Antibody variants against a RING1-like E3 ubiquitin ligase

A tryptophan on a helix is the most distinctive residue of this site on the E3 ubiquitin-protein ligase RING1-like protein of Cinnamomum micranthum f. kanehirae. Around it, loops present a mixture of hydrophobic and charged side chains. All structures and binding outcomes described here are computed, not measured.

Target sequence: MAATTSPESYAPSTCPVDLFFDLDLALTTEEKPASGNPSPDSYVSGMPWDLSAAGICTVCMEEFGAGRGAKRMPCCHVYHDTCISTWLVIDRSCPLCRLPITF

Starting antibody Fv: VH: QVQLVQSGAEVKKPGASVKVSCKASGYSLIKDTIHWVRQAPGQGLEWMGRINPLLDTTKYAPRLQDRVTMTRDTSTSTVYMELSSLRSEDTAVYYCARQYIGADDPSYSFDYWGQGTTVTVSS VL: DVVMTQSPLSLPVTLGQPASISCKSSQSLQNSNGYSGLNWFQQRPGQSPRRLIYKISSRASGVPDRFSGSGSGTDFTLKISRVEAEDVGVYYCMQESPSSSTFGQGTRLEIK

Numbering is sequential along each chain and follows no antibody scheme. Binder residues carry the prefix VH or VL, and all others belong to the target. At the start, VH K31, VH L54 and VH I101 surround the tryptophan, W87, while VH N52 and VH L55 meet the loop at V59. Salt bridges join VH K31 to D91 and VH K59 to E62, and the light chain lies against G55, I56 and M61. Each variant is compared with the baseline, the best design so far.

1. VH L55Q replaces a CDR-H2 leucine that rests against V59, C60, C83 and T86. Predicted binding is reduced, and the starting design remains the baseline. The variant cannot be placed on the target with confidence, so its contacts are unknown. A polar amide probably suits this largely nonpolar patch between loop and helix less well than leucine does.

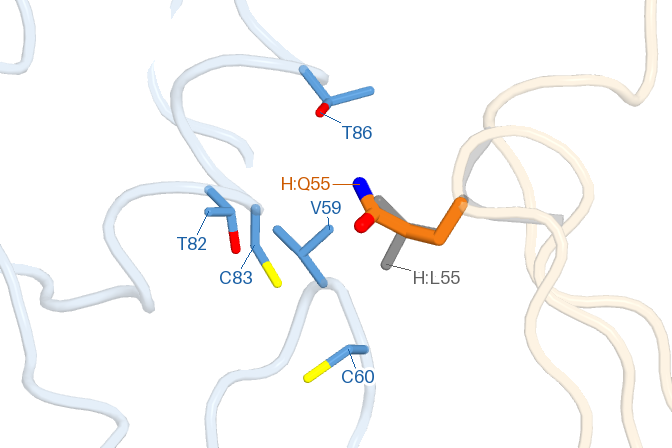
VH L55Q beside target V59, C60, C83 and T86, with the old side chain gray, the new one orange and target residues blue. Dashes in these pictures mark polar contacts in a single prediction; some don't hold up in repeat predictions, and the text doesn't count them.

2. VH R50Y changes an arginine that grazes C60 and M61, and VL P98M changes a CDR-L3 proline lying against I56. Predicted binding is essentially unchanged, so neither is kept. The tyrosine stays marginal, the methionine adds M61, E62 and E63 to the I56 contact, and VH I30 meets I90. A wider footprint is not necessarily a better one.

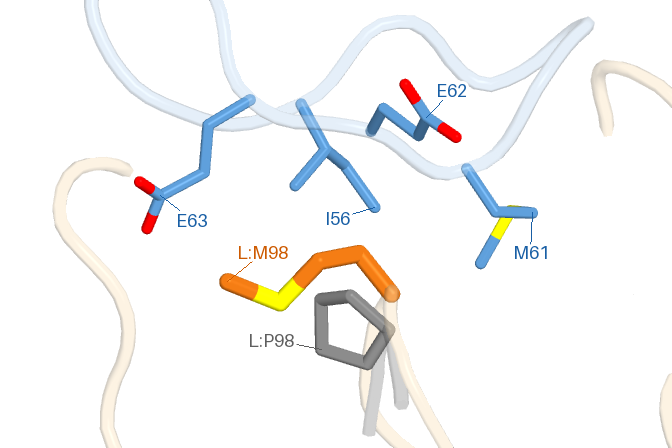
VL P98M with target I56, M61, E62 and E63.

3. VH G102A and VH D111S both fall in CDR-H3, where the glycine brushes P95, L96 and R98 and the aspartate has no lasting contact. The modelled interface is about as good as before, and the baseline stands. Alanine settles against P95 and VH I30 against I90, but VH Y100 loses its packing and hydrogen bond with R98. The serine stays unengaged. Gains and losses may cancel.

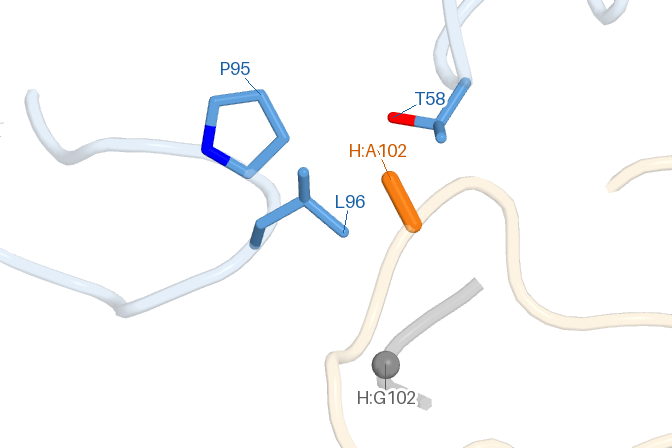
VH G102A near target T58, P95 and L96, with the old binder laid onto the new pose.

4. VH D105P alters a CDR-H3 aspartate with no steady partner, while VL E96H alters a CDR-L3 glutamate that skims M61. The pair is predicted to stabilize the complex, and both enter the baseline. The proline lies against target L96, and the histidine makes no persistent contact. VH I30 gains I90, while VH Y100 loses its packing against R98. New hydrophobic contact may help, as may removing negative charge near a site bearing E62 and E63, but the substitutions cannot be credited separately.

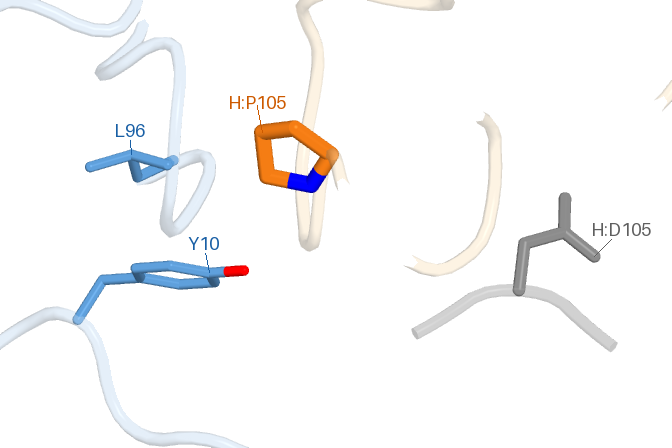
VH D105P near target Y10 and L96, with the old binder superimposed on the new pose.

5. VH N52Y replaces the CDR-H2 asparagine that hydrogen-bonds to the backbone of V59, and VH D104E lengthens an aspartate at the edge of target L96. Predicted binding is greatly reduced, and both are dropped. No reliable pose emerges. A bulky ring probably cannot reproduce the short amide's hydrogen bond, although the glutamate may share the blame.

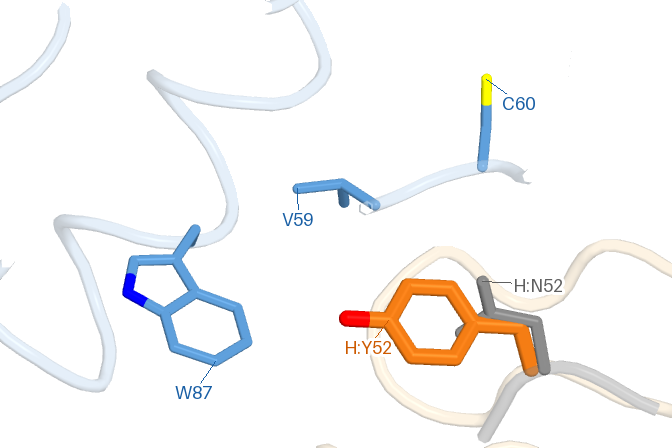
VH N52Y with target V59, C60 and W87.

6. In CDR-L1, VL N33D changes an asparagine hydrogen-bonded to the backbone of I56, and VL G34A changes a glycine without a stable contact. Predicted binding holds about level, and neither is retained. In a shifted pose the aspartate disengages, the alanine meets I56 and VL H96 meets M61. VH I30, VH I101 and VH P105 lose I90, W87 and L96 respectively, so the rearrangement appears to be an even trade.

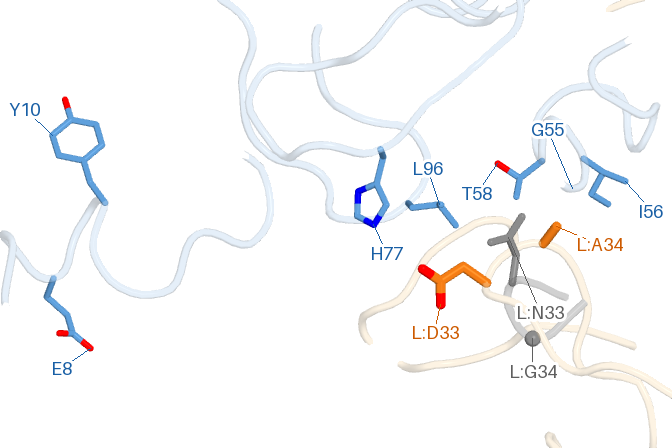
VL N33D and VL G34A with target residues including G55, I56 and T58.

7. VH K31L removes the CDR-H1 lysine that lies along W87, I90 and D91 and pairs with the charge of D91. With it, VH L55S shortens the leucine covering V59, C60, C83 and T86. The combination is predicted to destabilize the complex severely and is discarded. Its binding position is uncertain. Giving up a salt bridge and hydrophobic cover together is a plausible cause.

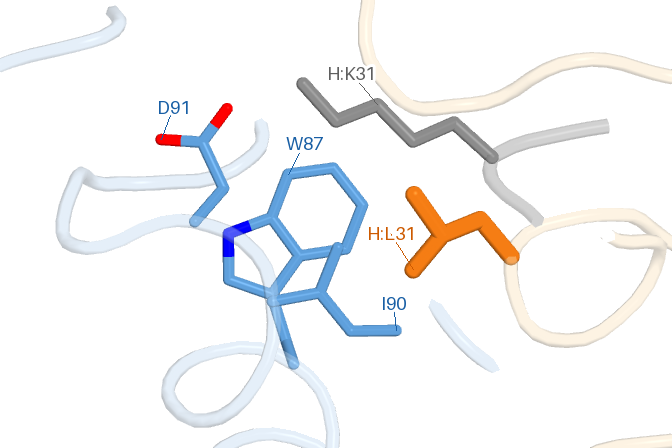
VH K31L with target W87, I90 and D91.

8. VH R50P replaces an arginine that, in this baseline, contacts M61 and forms a salt bridge with E62. VH I101V trims the CDR-H3 isoleucine touching W87. The modelled interface deteriorates sharply, so the baseline stays. The pose moves, leaving the proline unengaged and the valine just grazing T58. The bridge from VH K59 to E62 also goes, as do the contacts of VH I30 with I90 and VH P105 with target L96. Proline may distort CDR-H2, and valine may be too short for W87.

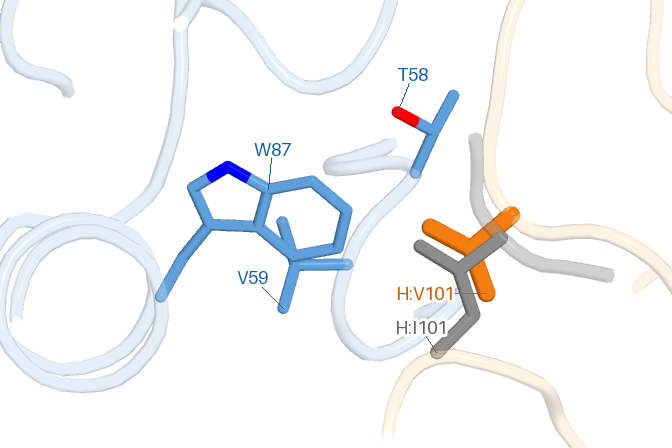
VH I101V with target T58, V59 and W87.

9. VH K31I exchanges the lysine on W87, I90 and D91 for a branched hydrophobe, and VL N31D makes an acid of an asparagine that brushes E8. This is predicted to weaken binding greatly, and neither is kept. Isoleucine retains only W87, and the aspartate has no steady partner. The pose shifts, bringing VH D104 to H77 and VH P106 to T58 while parting VH P105 from target L96 and VL Y35 from I56. The missing D91 salt bridge probably contributes.

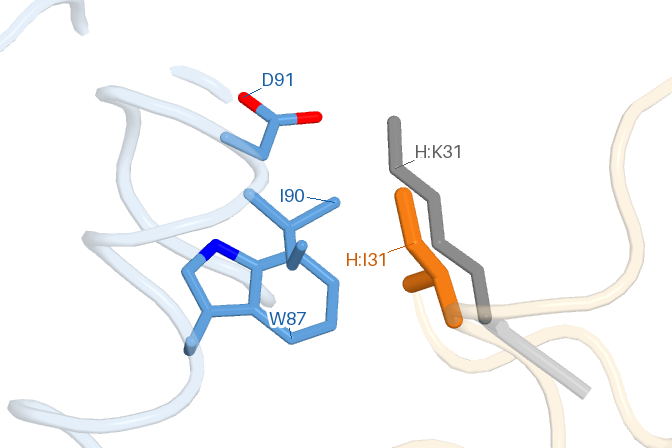
VH K31I beside target W87, I90 and D91.

10. VH Q99E puts a charge on a CDR-H3 glutamine resting against M61, and VL S100L enlarges a serine with no regular target contact. Predicted binding is reduced, and the baseline is retained. Glutamate only skims M61, while the leucine finds no partner. A carboxylate is probably harder to accommodate beside methionine than a neutral amide, though its effect is not isolated.

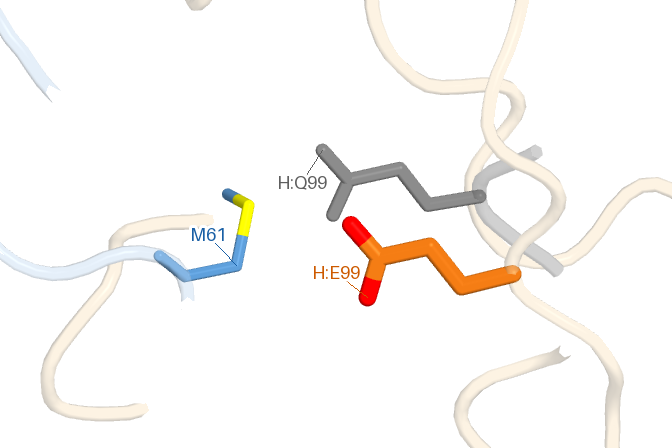
VH Q99E with target M61.

11. VH K31N shortens the lysine that spans W87, I90 and D91, and VH P106L replaces a CDR-H3 proline lacking a steady contact. The modelled interface deteriorates markedly, and the variant is set aside. Asparagine hardly reaches W87 and I90 and forms no salt bridge. The leucine is unengaged, and VH P105 moves from target L96 to M61. Polarity alone seems a poor substitute for lysine's length and charge.

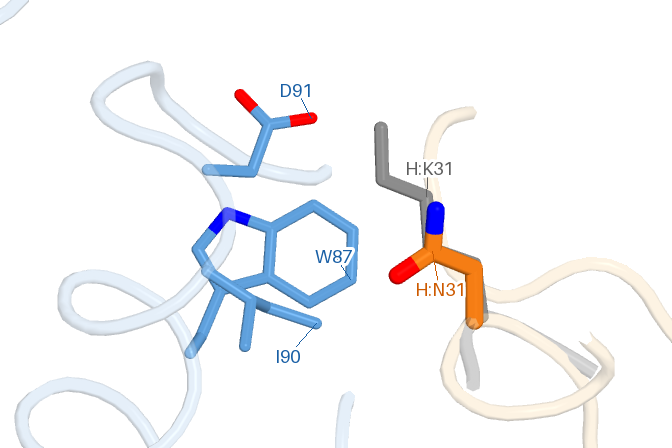
VH K31N near target W87, I90 and D91.

12. VH R50E reverses the charge of the arginine engaging M61 and E62, while VH L55R puts a charge in place of the leucine on V59, C60, C83 and T86. Together they are predicted to destabilize the complex strongly, and both are rejected. No pose is dependable enough to show contacts. Glutamate may repel E62, and arginine, like glutamine and serine before it, is probably too polar for the leucine's patch.

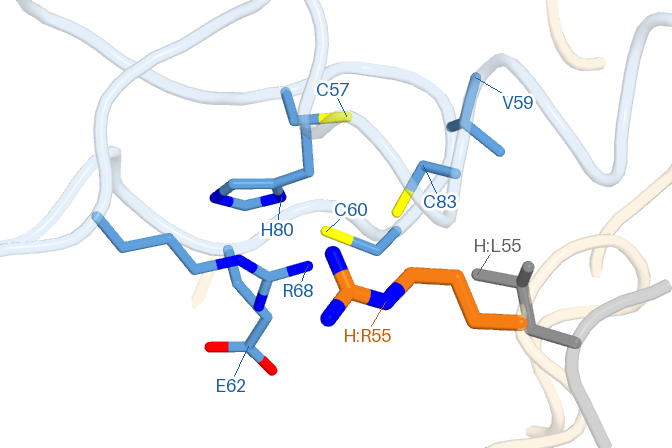
VH L55R near target V59, C60, E62 and C83, with the variant laid onto the earlier design's pose.

13. VH N52F and VH Y100Q each replace a hydrogen-bonding residue, the first bonded to the V59 backbone and the second to R98. The variant is predicted to weaken binding and is not carried forward. Phenylalanine leans on V59 without the bond, and glutamine scarcely reaches R98. VH I101 moves from W87 to P95, VH I30 leaves I90, and VH R50 loses its bridge to E62. Nonpolar contact apparently fails to repay these losses.

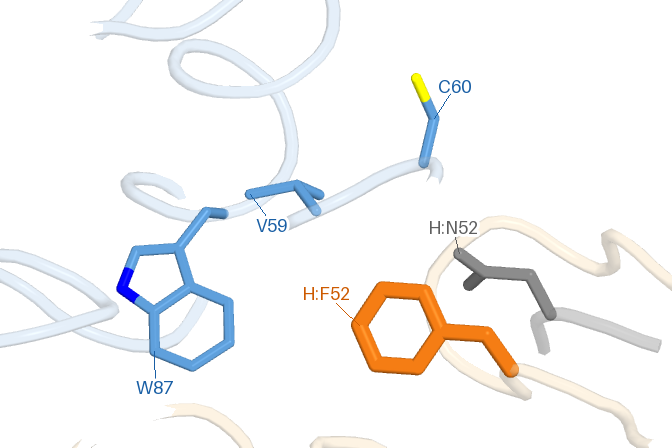
VH N52F beside target V59, C60 and W87.

14. VH P53V changes a CDR-H2 proline that has no sustained contact with the target. Predicted binding is improved, and the substitution joins the baseline. Valine has no sustained contact either, so contacts do not explain the result. Because it sits between VH N52 and VH L54, releasing proline's backbone constraint may let those neighbours settle more comfortably.

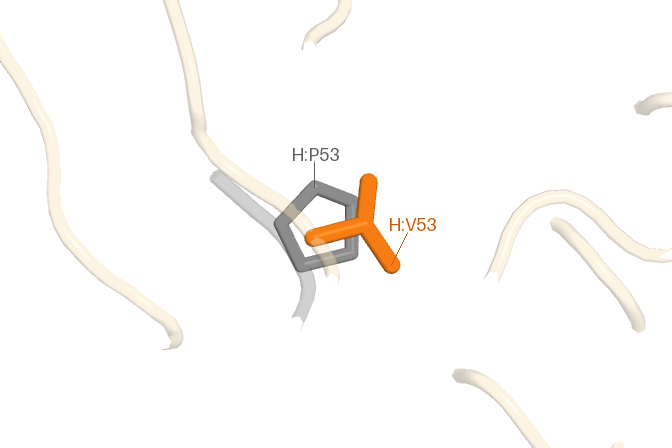
VH P53V with the old binder laid onto the new pose and no target residue close enough to draw.

15. VH I30M changes the isoleucine on I90, and VH K31V removes the lysine that contacts W87 and I90 and bridges to D91, close to the like charge of R98. The modelled interface deteriorates, leaving the baseline in place. Methionine preserves the I90 contact, but valine holds only W87. Any relief of repulsion from R98 seems outweighed by the loss of lysine's reach and salt bridge.

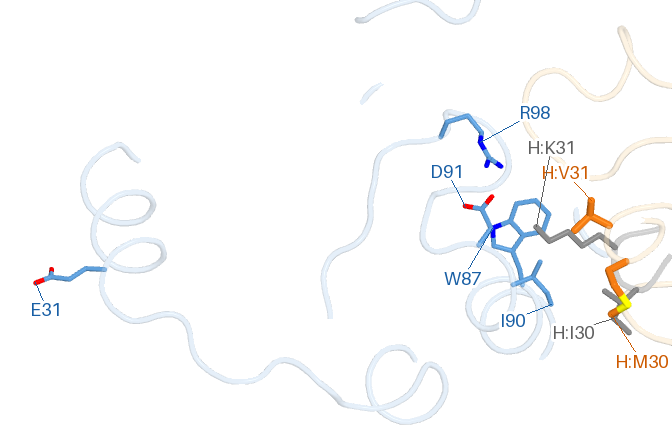
VH K31V and VH I30M with target W87, I90, D91 and R98.

16. VH A103W enlarges a CDR-H3 alanine whose backbone hydrogen-bonds to that of P95, and VL P98L replaces the proline on I56. There is no appreciable change in predicted binding, and neither is adopted. Tryptophan keeps the backbone bond and adds A2 and R98, leucine adds E63, and VL Y35 reaches target L96. Loss of the salt bridge between VH K59 and E62 may offset the extra packing.

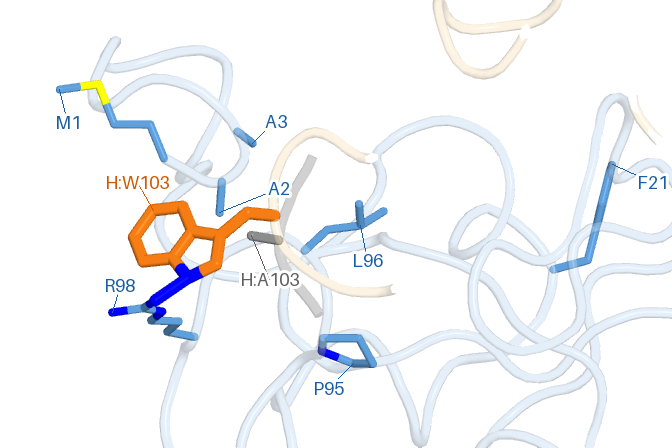
VH A103W with target A2, P95, L96 and R98.

17. VH Y100E replaces a tyrosine that by now only brushes W87 and R98, and VH P106G replaces an unengaged proline in the same loop. The pair is predicted to strengthen binding and becomes part of the baseline. Glutamate forms a salt bridge with R98, while the new glycine has no steady contact. In the shifted pose, VH G102 hydrogen-bonds through its backbone to T58 and VL H96 meets M61. VH L55 gives up C83, VH A103 its bond to P95, and VH P105 a contact with T58. Charge pairing and a more flexible loop may both contribute.

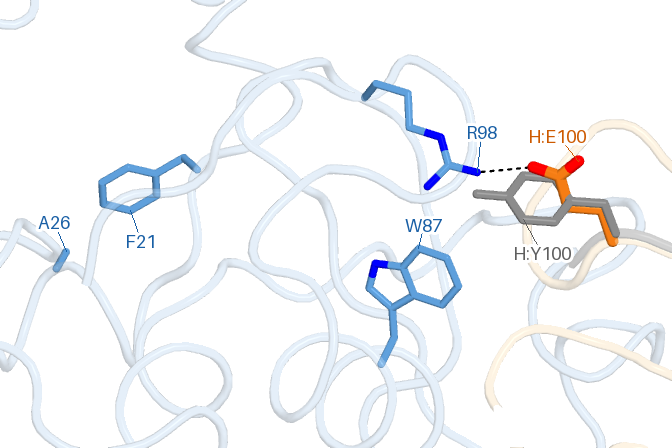
VH Y100E with target F21, A26, W87 and R98.

18. VH N52K replaces the asparagine bonded to the V59 backbone, and VH G102Q adds a side chain to the glycine bonded to T58. Predicted binding is sharply reduced, and neither is kept. Lysine lies against C60 and M61 and glutamine against R98, but the hydrogen bonds are gone and VL H96 leaves M61. In this pose, small residues probably allow the close approach that bonding to the target backbone requires.

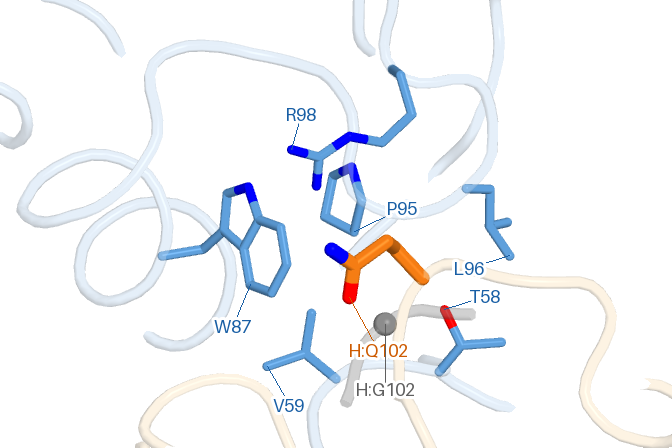
VH G102Q with target T58, V59, W87 and R98.

The best design overall is variant 17, which carries VH P53V, VH Y100E, VH D105P, VH P106G and VL E96H. Its predicted binding is greatly improved over the start, and its interface is modelled with confidence.

Final sequence: VH: QVQLVQSGAEVKKPGASVKVSCKASGYSLIKDTIHWVRQAPGQGLEWMGRINVLLDTTKYAPRLQDRVTMTRDTSTSTVYMELSSLRSEDTAVYYCARQEIGADPGSYSFDYWGQGTTVTVSS VL: DVVMTQSPLSLPVTLGQPASISCKSSQSLQNSNGYSGLNWFQQRPGQSPRRLIYKISSRASGVPDRFSGSGSGTDFTLKISRVEAEDVGVYYCMQHSPSSSTFGQGTRLEIK

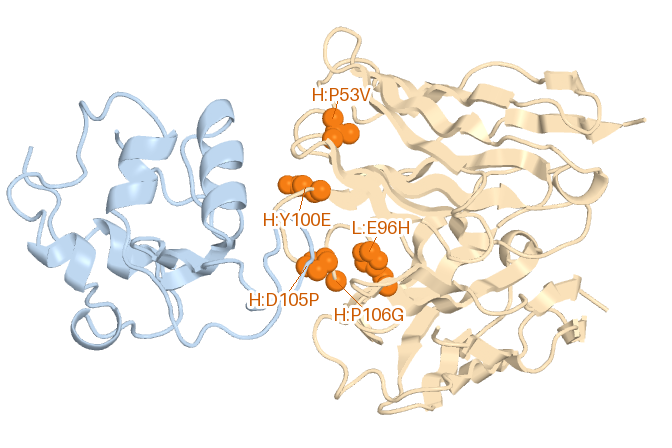
The whole final complex, with the target pale blue, the binder pale orange and side chains that differ from the start as orange spheres.

The predictions favor a hydrophobic centre bordered by matched charges, supplied mostly by the heavy chain. VH I30, VH L54, VH L55 and VH I101 provide aliphatic cover for the surface formed by V59, C60, T86, W87 and I90, while VL H96 and VL P98 cover M61. At the border, VH K31 pairs with D91, VH K59 with E62 and VH E100 with R98. A long, positive side chain appears especially useful at VH position 31, since every variant replacing that lysine loses predicted binding, although each also carries a second substitution.

Along the target loop, the models favor a small amide at VH position 52 for the V59 backbone and, in the final pose, glycine at VH position 102 beside T58. They also prefer valine to proline at VH position 53, despite its lack of steady contact. They argue against polar residues at VH position 55 and bulky ones at VH position 52, and, from paired substitutions only, against proline or glutamate at VH position 50 and an acid at VH position 99. Larger side chains at VH position 103 and VL position 98 add contact without a predicted benefit.